# Side-chain replacements in a minibinder against FabA/FabZ

The target is beta-hydroxyacyl-(acyl-carrier-protein) dehydratase FabA/FabZ from Pseudomonadota.

Target sequence: MCPCSSDAAEPSTGFPFAVASLLPQSGRMVLIDKVLDAGDGHISVELTVRDDGLFSAPDHTVPAWVGLEFMAQAVAAYSGYQRKLRGEAIDLGFLLGTRHYQCSAGSFRCGAKLTVRAEKIIEAANDMVVFDCYLEGDNIQATSKLNLLMPQNSQKFLAGKGL

Starting binder: GVTVKIVKLDGPGKYRVTVEFEDDGKPRRFTMPITLPPETPLDDDPKILKAAVDHLKLENGEEIYFVNIFIQNKSSGELKLLRLFFLPSDSQQ

Here is the predicted structure of the unmutated complex.
């Protein structure tokens, strides 16, 4: 029993959860639309670049650097999916840094359909992970590595760290 | 919007980040030191492209601000995302 949806009760093809249910963000801050595929150590998501003014410019483009957030949300959705499989509530992961972001264009066209893949390539002690992220669509490609801390319980980490 | 200031501190990879924004008419200001690892450096005076804030409520009812800061190193042109979390109670205002 696992159906969950942010848009009327229609999950993506073969995937039991609406993407919004996998993320700590809500509303306009959720930038990815659906999960295409997910498994052990990987996820692919799809999105349409929005023209709602949050990141879009008057010329109907979104700057290329927003691709880092698309990638970060793909990784967060992977973490949320793994937690859902374990019967756990969605929790925070902490982005420690991004490395080697490259994008073949300066911007994305609003309305463009993009796919983001994230693959876990390093898993270290103390809940540290690295993902290789790849974005493509509308004849654009982007890549980056994302370093994250994914603790079992973010609230204990936040309480102990003070932000 | 959201105003961000990043000031390089003495020591490798050390910065002080100040974030200011309005939440439902209430001004909020946060300052925190960060230390970045050597493989993810920022310039001493990096370009802030944009910052975005989300106000999240955790499962236990605790609230946090989730702040994304999009940055470009002037020296290399490299684009970076810095993500910070603040407790509303830590606001300096």
């Amino acid at each position: 029993m696992c159906p969950c949806s942010s848009d009327a009760a229609e999950p993506s093809t073969g995937f039991p959860f609406a993407v919004a249910s996998l993320l700590p963000q809500s509303g306009r801050m959720v930038l990815i639309d659906k999960v295409l595929d997910a498994g052990d150590g990987h996820i692919s998501v799809e999105l349409t670049v929005r023209d709602d003014g949050l990141f879009s410019a008057p010329d109907h483009t979104v700057p290329a650097w927003v691709g880092l957030e698309f990638m970060a949300q793909a990784v967060a959705a992977y973490s949320g999916y793994q937690r859902k499989l374990r019967g756990e509530a969605i929790d925070l992961g902490f982005l420690l840094g991004t490395r080697h972001y490259q994008c073949s264009a300066g911007s994305f066209r609003c309305g463009a359909k993009l796919t983001v893949r994230a693959e876990k390539i390093i898993e270290a002690a103390n809940d540290m992970v690295v993902f290789d992220c790849y974005l493509e669509g509308d004849n654009i490609q982007a890549t980056s590595k994302l370093n994250l801390l994914m603790p079992q319980n973010s609230q204990k980490f936040l309480a102990g760290k003070g932000l | 919007g959201v105003t961000v200031k990043i000031v390089k501190l003495d020591g490798p990879g050390k910065y002080r980040v100040t974030v200011e924004f309005e939440d439902d008419g209430k001004p909020r200001r946060f300052t925190m030191p960060i230390t970045l690892p050597p493989e993810t450096p920022l310039d001493d005076d990096p370009k802030i492209l944009k910052a975005a804030v989300d106000h999240l409520k955790l499962e236990n009812g605790e609230e946090i601000y989730f702040v994304n800061i999009f940055i470009q190193n002037k020296s290399s042109g490299e684009l970076k995302l810095l993500r910070l979390f603040f407790l509303p109670s830590d606001s300096q205002q």

All structures and binding effects here are computed rather than measured, with a model scoring each interface.

## Design 1: L49D/L79M

Both binder leucines rest against target W65, L49 from strand 4 and L79 from strand 6, and L79 also touches target Y101. With aspartate and methionine in their places, the design is far inferior to the start by the score, and is dropped.

The model cannot place this binder with confidence. Burying a carboxylate against tryptophan is a plausible cost, although this design alone cannot separate the replacements.

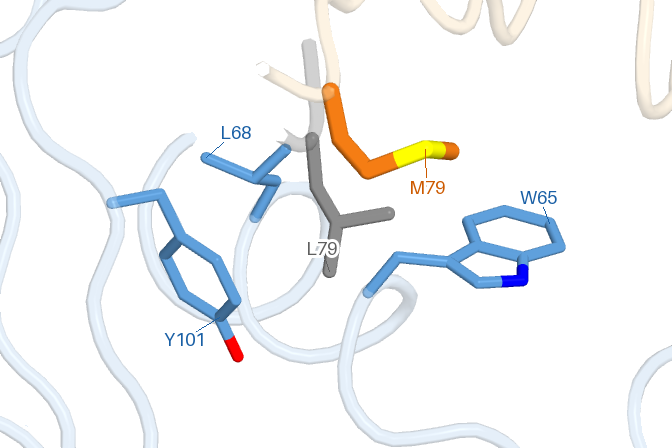
L79M beside target W65, L68 and Y101, with the old side chain gray, the new one orange and target residues blue. In every panel, a dashed line is a polar contact in that particular model; the discussion ignores those that don't recur across predictions.

## Design 2: K50F

Binder K50, on strand 4, lies against target F55 and W65. Phenylalanine here is far inferior by the score, so the start remains the working design.

No reliable binding arrangement emerges. Aromatic neighbors do not guarantee room for another ring, and a rigid phenyl group may not fit where lysine can bend.

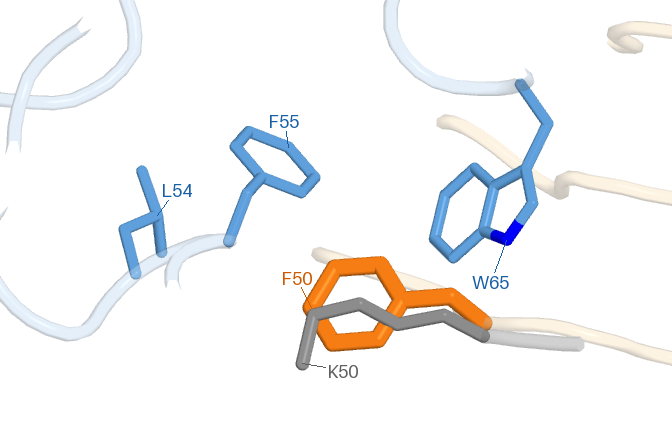
K50F with target L54, F55 and W65.

## Design 3: F85Y

This replacement adds a hydroxyl to binder F85, a strand 6 residue touching target L92, F94 and L163. By the score it is far superior, and it becomes the working design.

Tyrosine keeps the contact with F94 and hydrogen bonds to the target backbone at G93 and L95. The likely benefit is that the ring still covers a nonpolar surface while its hydroxyl satisfies nearby backbone groups.

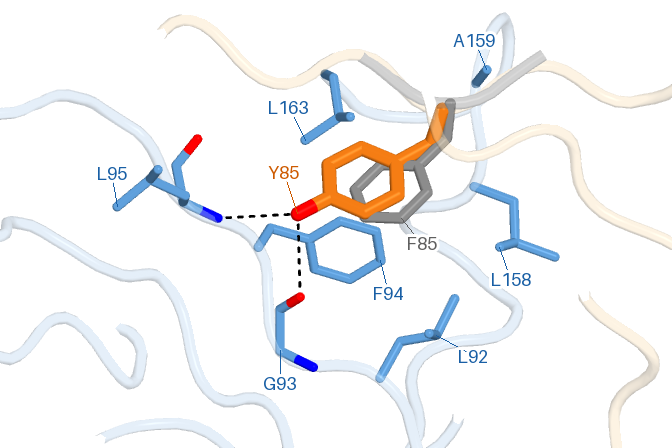
F85Y among target L92, G93, F94, L95, L158, A159 and L163.

## Design 4: A52V/I64V

In the working design, binder A52 on strand 4 touches target F55, and binder I64 on strand 5 touches target L158. Valine at both positions proves superior by the score, and the pair is carried forward.

V52 stays on F55, while V64 meets target L92. Elsewhere, binder F66 leaves target Q25, and hydrogen bonds disappear from binder N68 to target E69 and from binder Y85 to target G93. Valine suits beta strands and may fit these nonpolar patches more snugly, but neither replacement can be credited alone.

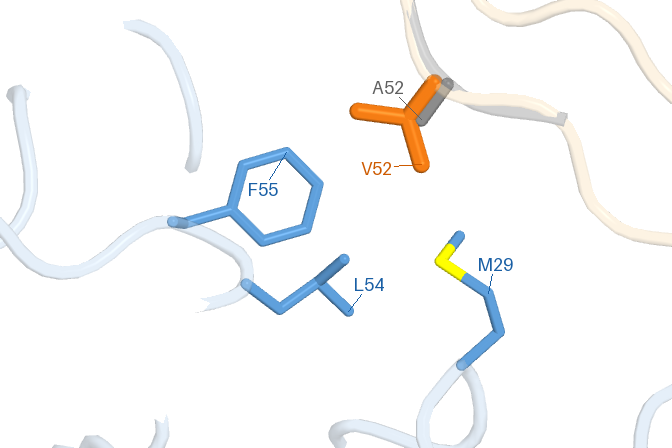
A52V near target M29, L54 and F55.

## Design 5: F86Y

Binder F86, on strand 6, has no lasting target contact in the working design. Tyrosine leaves the score about level and is not kept.

The new ring finds no steady partner either, which probably explains why this hydroxyl adds little. Farther away, binder N60 gains a hydrogen bond to target Q155, and binder E59 leaves target A89.

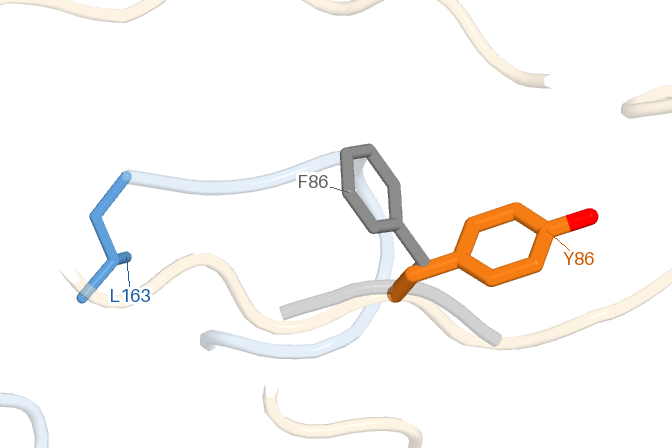
F86Y with target L163.

## Design 6: L79S

Small, polar serine replaces binder L79, which lies against target W65 and Y101. The result is roughly equal by the score, and the working design keeps leucine.

Serine only grazes target W65, L68, T98 and Y101, but neighboring binder E78 now touches target H100 and hydrogen bonds to the Y101 backbone. Either that compensates or the leucine contributes little. This tolerance points toward L49D as the likelier problem in design 1.

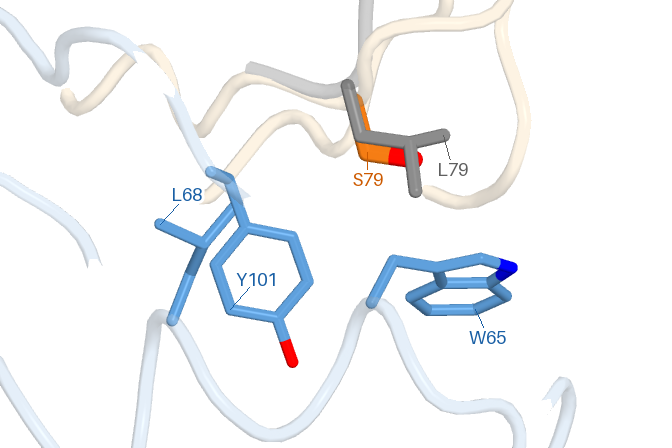
L79S beside target W65, L68 and Y101.

## Design 7: L56M/F70M

Methionine replaces both binder L56, which touches target P24 and Q25 from strand 4, and binder F70, which touches target F55, W65 and E69 from strand 5. The score rates this pair far inferior, and it is discarded.

M56 keeps the leucine's partners, whereas M70 retains only W65. The binder's F66 and N68 regain their earlier contacts, and its Y85 hydrogen bond shifts from target L95 to G93. Losing a broad ring that spans the target's aromatic patch seems the likelier cause, though F70M is not tested alone.

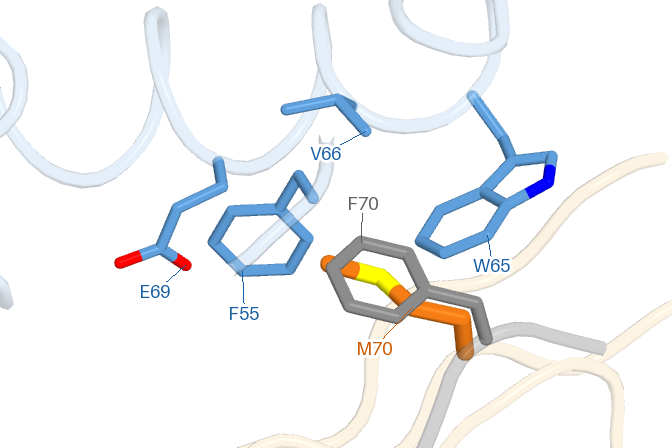
F70M with target F55, W65, V66 and E69.

## Design 8: L79F

Here binder L79, next to target W65 and Y101, becomes a larger aromatic residue. The score hardly distinguishes it from the working design, so leucine stays.

Phenylalanine touches the same rings, while binder K50 and E78 gain hydrogen bonds to the target backbone at L54 and Y101, respectively. Since shrinking and enlarging both change little, this position appears permissive.

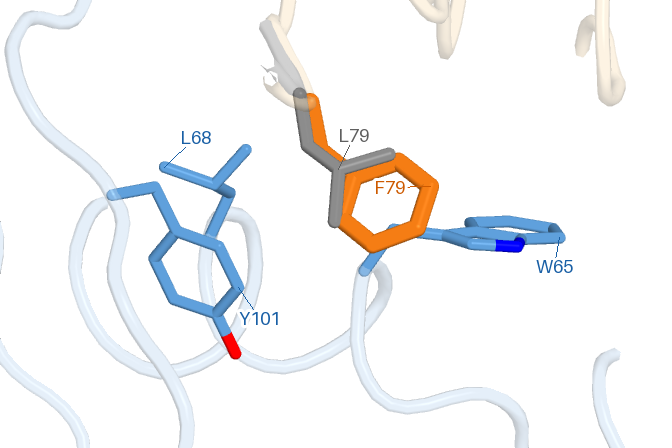
L79F beside target W65, L68 and Y101.

## Design 9: N60D

Binder N60 sits in a loop and only brushes target Q155. Aspartate, similar in shape but negatively charged, is about even by the score and is not adopted.

D60 makes the same glancing contact, probably too peripheral for the charge to matter.

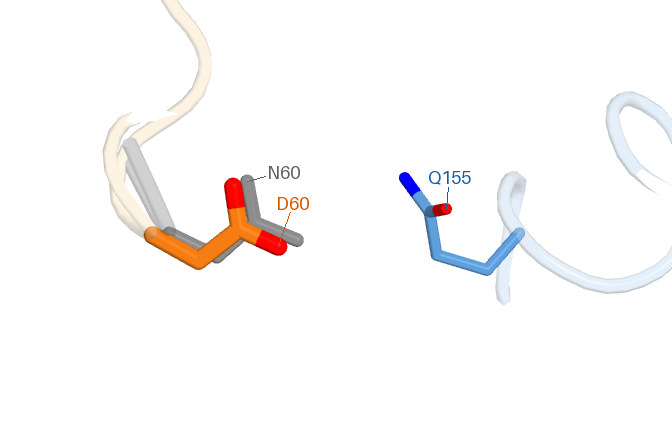
N60D near target Q155.

## Design 10: V52Y

Tyrosine replaces binder V52, the strand 4 residue resting on target F55. This design is inferior by the score, and valine is retained.

Y52 reaches target M29 as well as F55, but binder E39 loses its contact with target R99. The site may favor a compact side chain, with a large ring shifting how the binder sits.

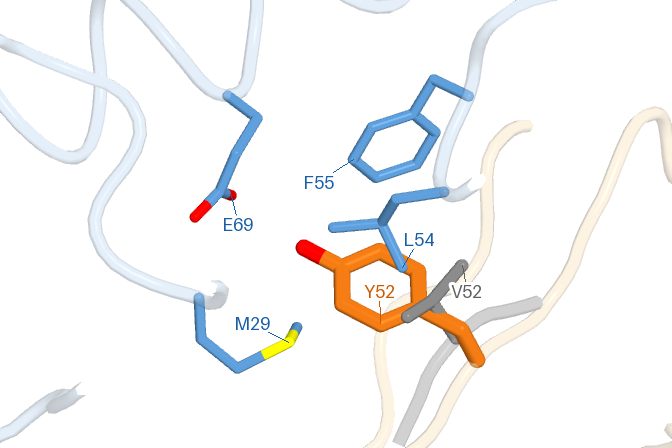
V52Y among target M29, L54, F55 and E69.

## Design 11: F66V

Binder F66, on strand 5, touches target L92 in the working design. Trimming it to valine gives a near tie by the score, and the replacement is set aside.

V66 has no persistent target contact. Binder Y85 takes up contact with L92 as binder L58 loses it, binder V64 reaches target L158, and binder K50 hydrogen bonds to target L54's backbone. The ring at 66 seems dispensable, perhaps because its neighbors adjust.

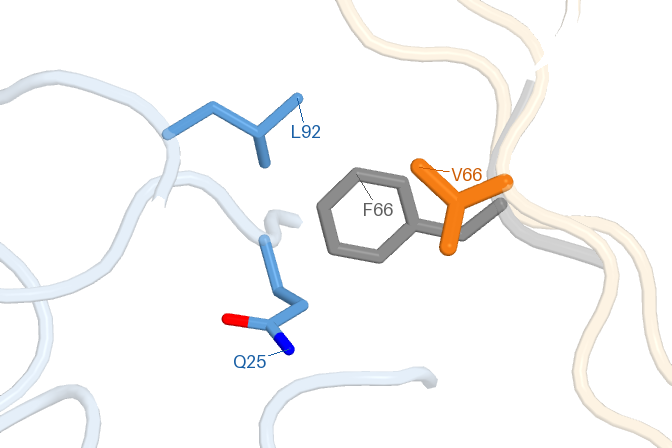
F66V with target Q25 and L92.

## Design 12: K50L/F66Y

Leucine replaces binder K50 against target F55 and W65, while binder F66, on target L92, becomes tyrosine. Together they are far inferior by the score, and neither is kept.

L50 retains the aromatic partners, and Y66 touches target Q25 and hydrogen bonds to target G93's backbone. The binder also gains contacts with target F94 and L96, while its Y85 loses the bond to target L95. These contacts do not readily explain so large a drop. K50F hints that bulky hydrophobic residues suit position 50 poorly, but Y66 may contribute.

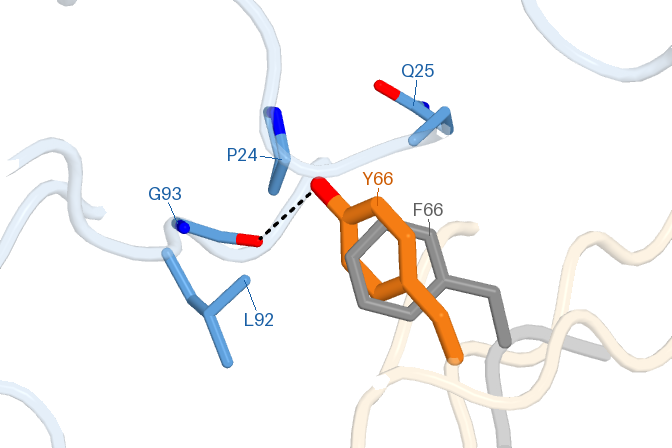
F66Y among target P24, Q25, L92 and G93.

## Design 13: D54W

Binder D54, on strand 4, lies against target M29. Putting tryptophan there yields a far inferior design by the score, so aspartate remains.

W54 touches target M29 and L54, and the binder's P37 and E39 gain contacts. However, binder L56 leaves target P24, binder F66 moves from target L92 to M29, and binder Y85 loses its bond to target L95. Such widespread rearrangement suggests that the indole is too large for the site.

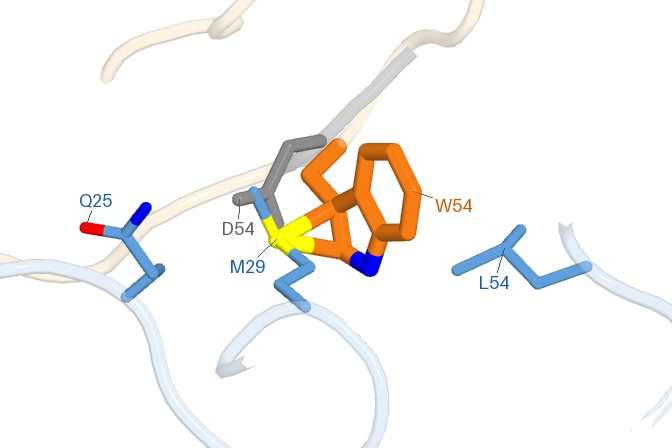
D54W with target Q25, M29 and L54.

## Design 14: L81M

From strand 6, binder L81 contacts target L68 and L95, and its backbone hydrogen bonds to target T98. Methionine is comparable by the score and is not carried forward.

M81 keeps L68 and the backbone bond but trades L95 for target E69. The binder's F66, N68 and Y85 recover the contacts lost in design 4, without evident benefit. A similarly sized nonpolar chain apparently does the same job.

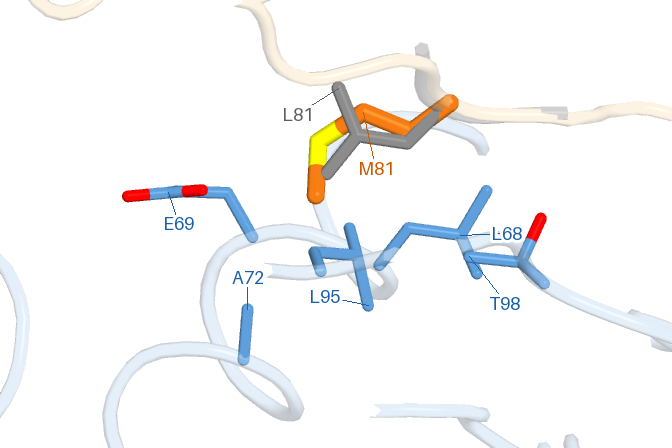
L81M among target L68, E69, A72, L95 and T98.

## Design 15: F66Q

Glutamine replaces binder F66, exchanging the ring on target L92 for a flexible amide. The design is superior by the score and takes over as the working design.

Q66 lies against target Q25. Binder loop residues L36 and P37 settle on target L96, with P37 also reaching target N147, although binder L58 leaves L92 and binder Y85 loses its bond to target L95. Because valine was neutral, removing the ring is probably not enough. Glutamine may offer the reach and polarity to suit Q25 without aromatic bulk.

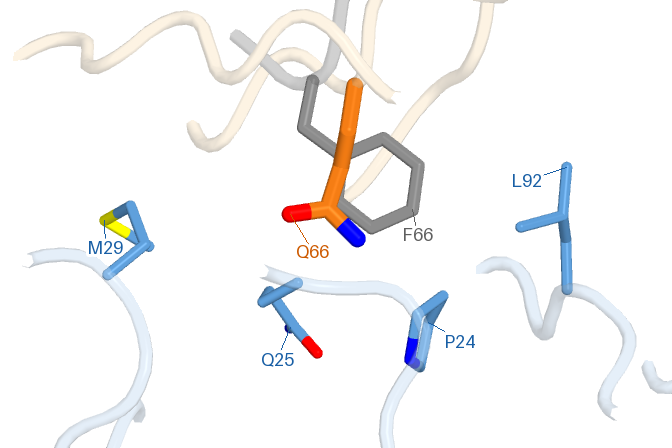
F66Q with target P24, Q25, M29 and L92.

## Design 16: K50T

Binder K50 now hydrogen bonds to target L54's backbone as well as touching target F55 and W65. With threonine the score is essentially unchanged, and lysine is kept.

T50 touches only W65. Binder E62 and Q66 gain hydrogen bonds to target Q155 and Q25, respectively, while binder D54 loses its bond to target S26. The positive charge thus seems unnecessary, and the earlier losses may instead reflect shape or hydrophobicity.

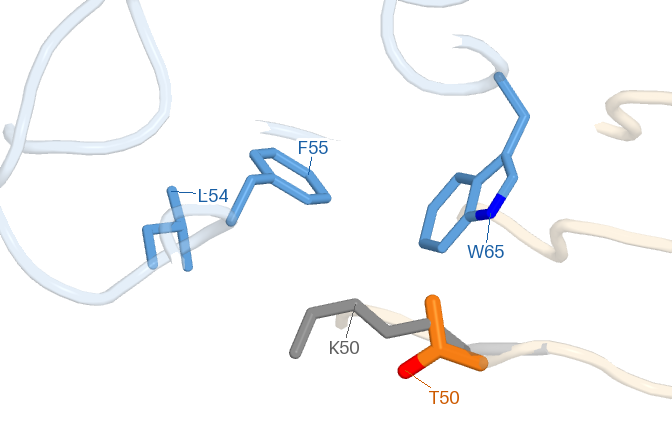
K50T beside target L54, F55 and W65.

## The combination A52V/I64V/F66Q/F85Y

The best overall is design 15, which is far superior to the start by the score and has a confidently predicted interface.

Final binder: GVTVKIVKLDGPGKYRVTVEFEDDGKPRRFTMPITLPPETPLDDDPKILKAVVDHLKLENGEEVYQVNIFIQNKSSGELKLLRLYFLPSDSQQ

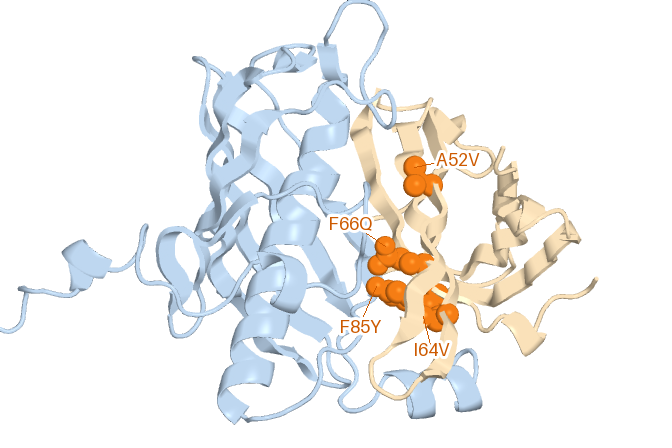
The final complex, with the target pale blue, the binder pale orange and side chains that differ from the start as orange spheres.

## What this target wants from a binder

The predictions most clearly favor tyrosine at binder position 85, where the ring covers target L92 and F94 and the hydroxyl can reach the backbone, at G93 in the final model. Along the same strand, binder residues 79 and 80 hydrogen bond with target T98, position 81 takes leucine or methionine against target L68, and binder R83, never varied, forms a salt bridge with target E69.

Around target F55 and W65, the predictions favor compact valine at binder position 52 and lysine or threonine at 50. They also support keeping binder L49 and F70, although that evidence comes from paired replacements, as does the case for binder V64. Facing target Q25, glutamine is the preferred residue tried at 66. Binder positions 60, 79 and 86 tolerate the replacements tried but gain nothing.

The main thing to avoid is aromatic bulk at binder positions 50, 52 and 54 on strand 4. Each such replacement weakens predicted binding, even when the larger side chain touches more of the target.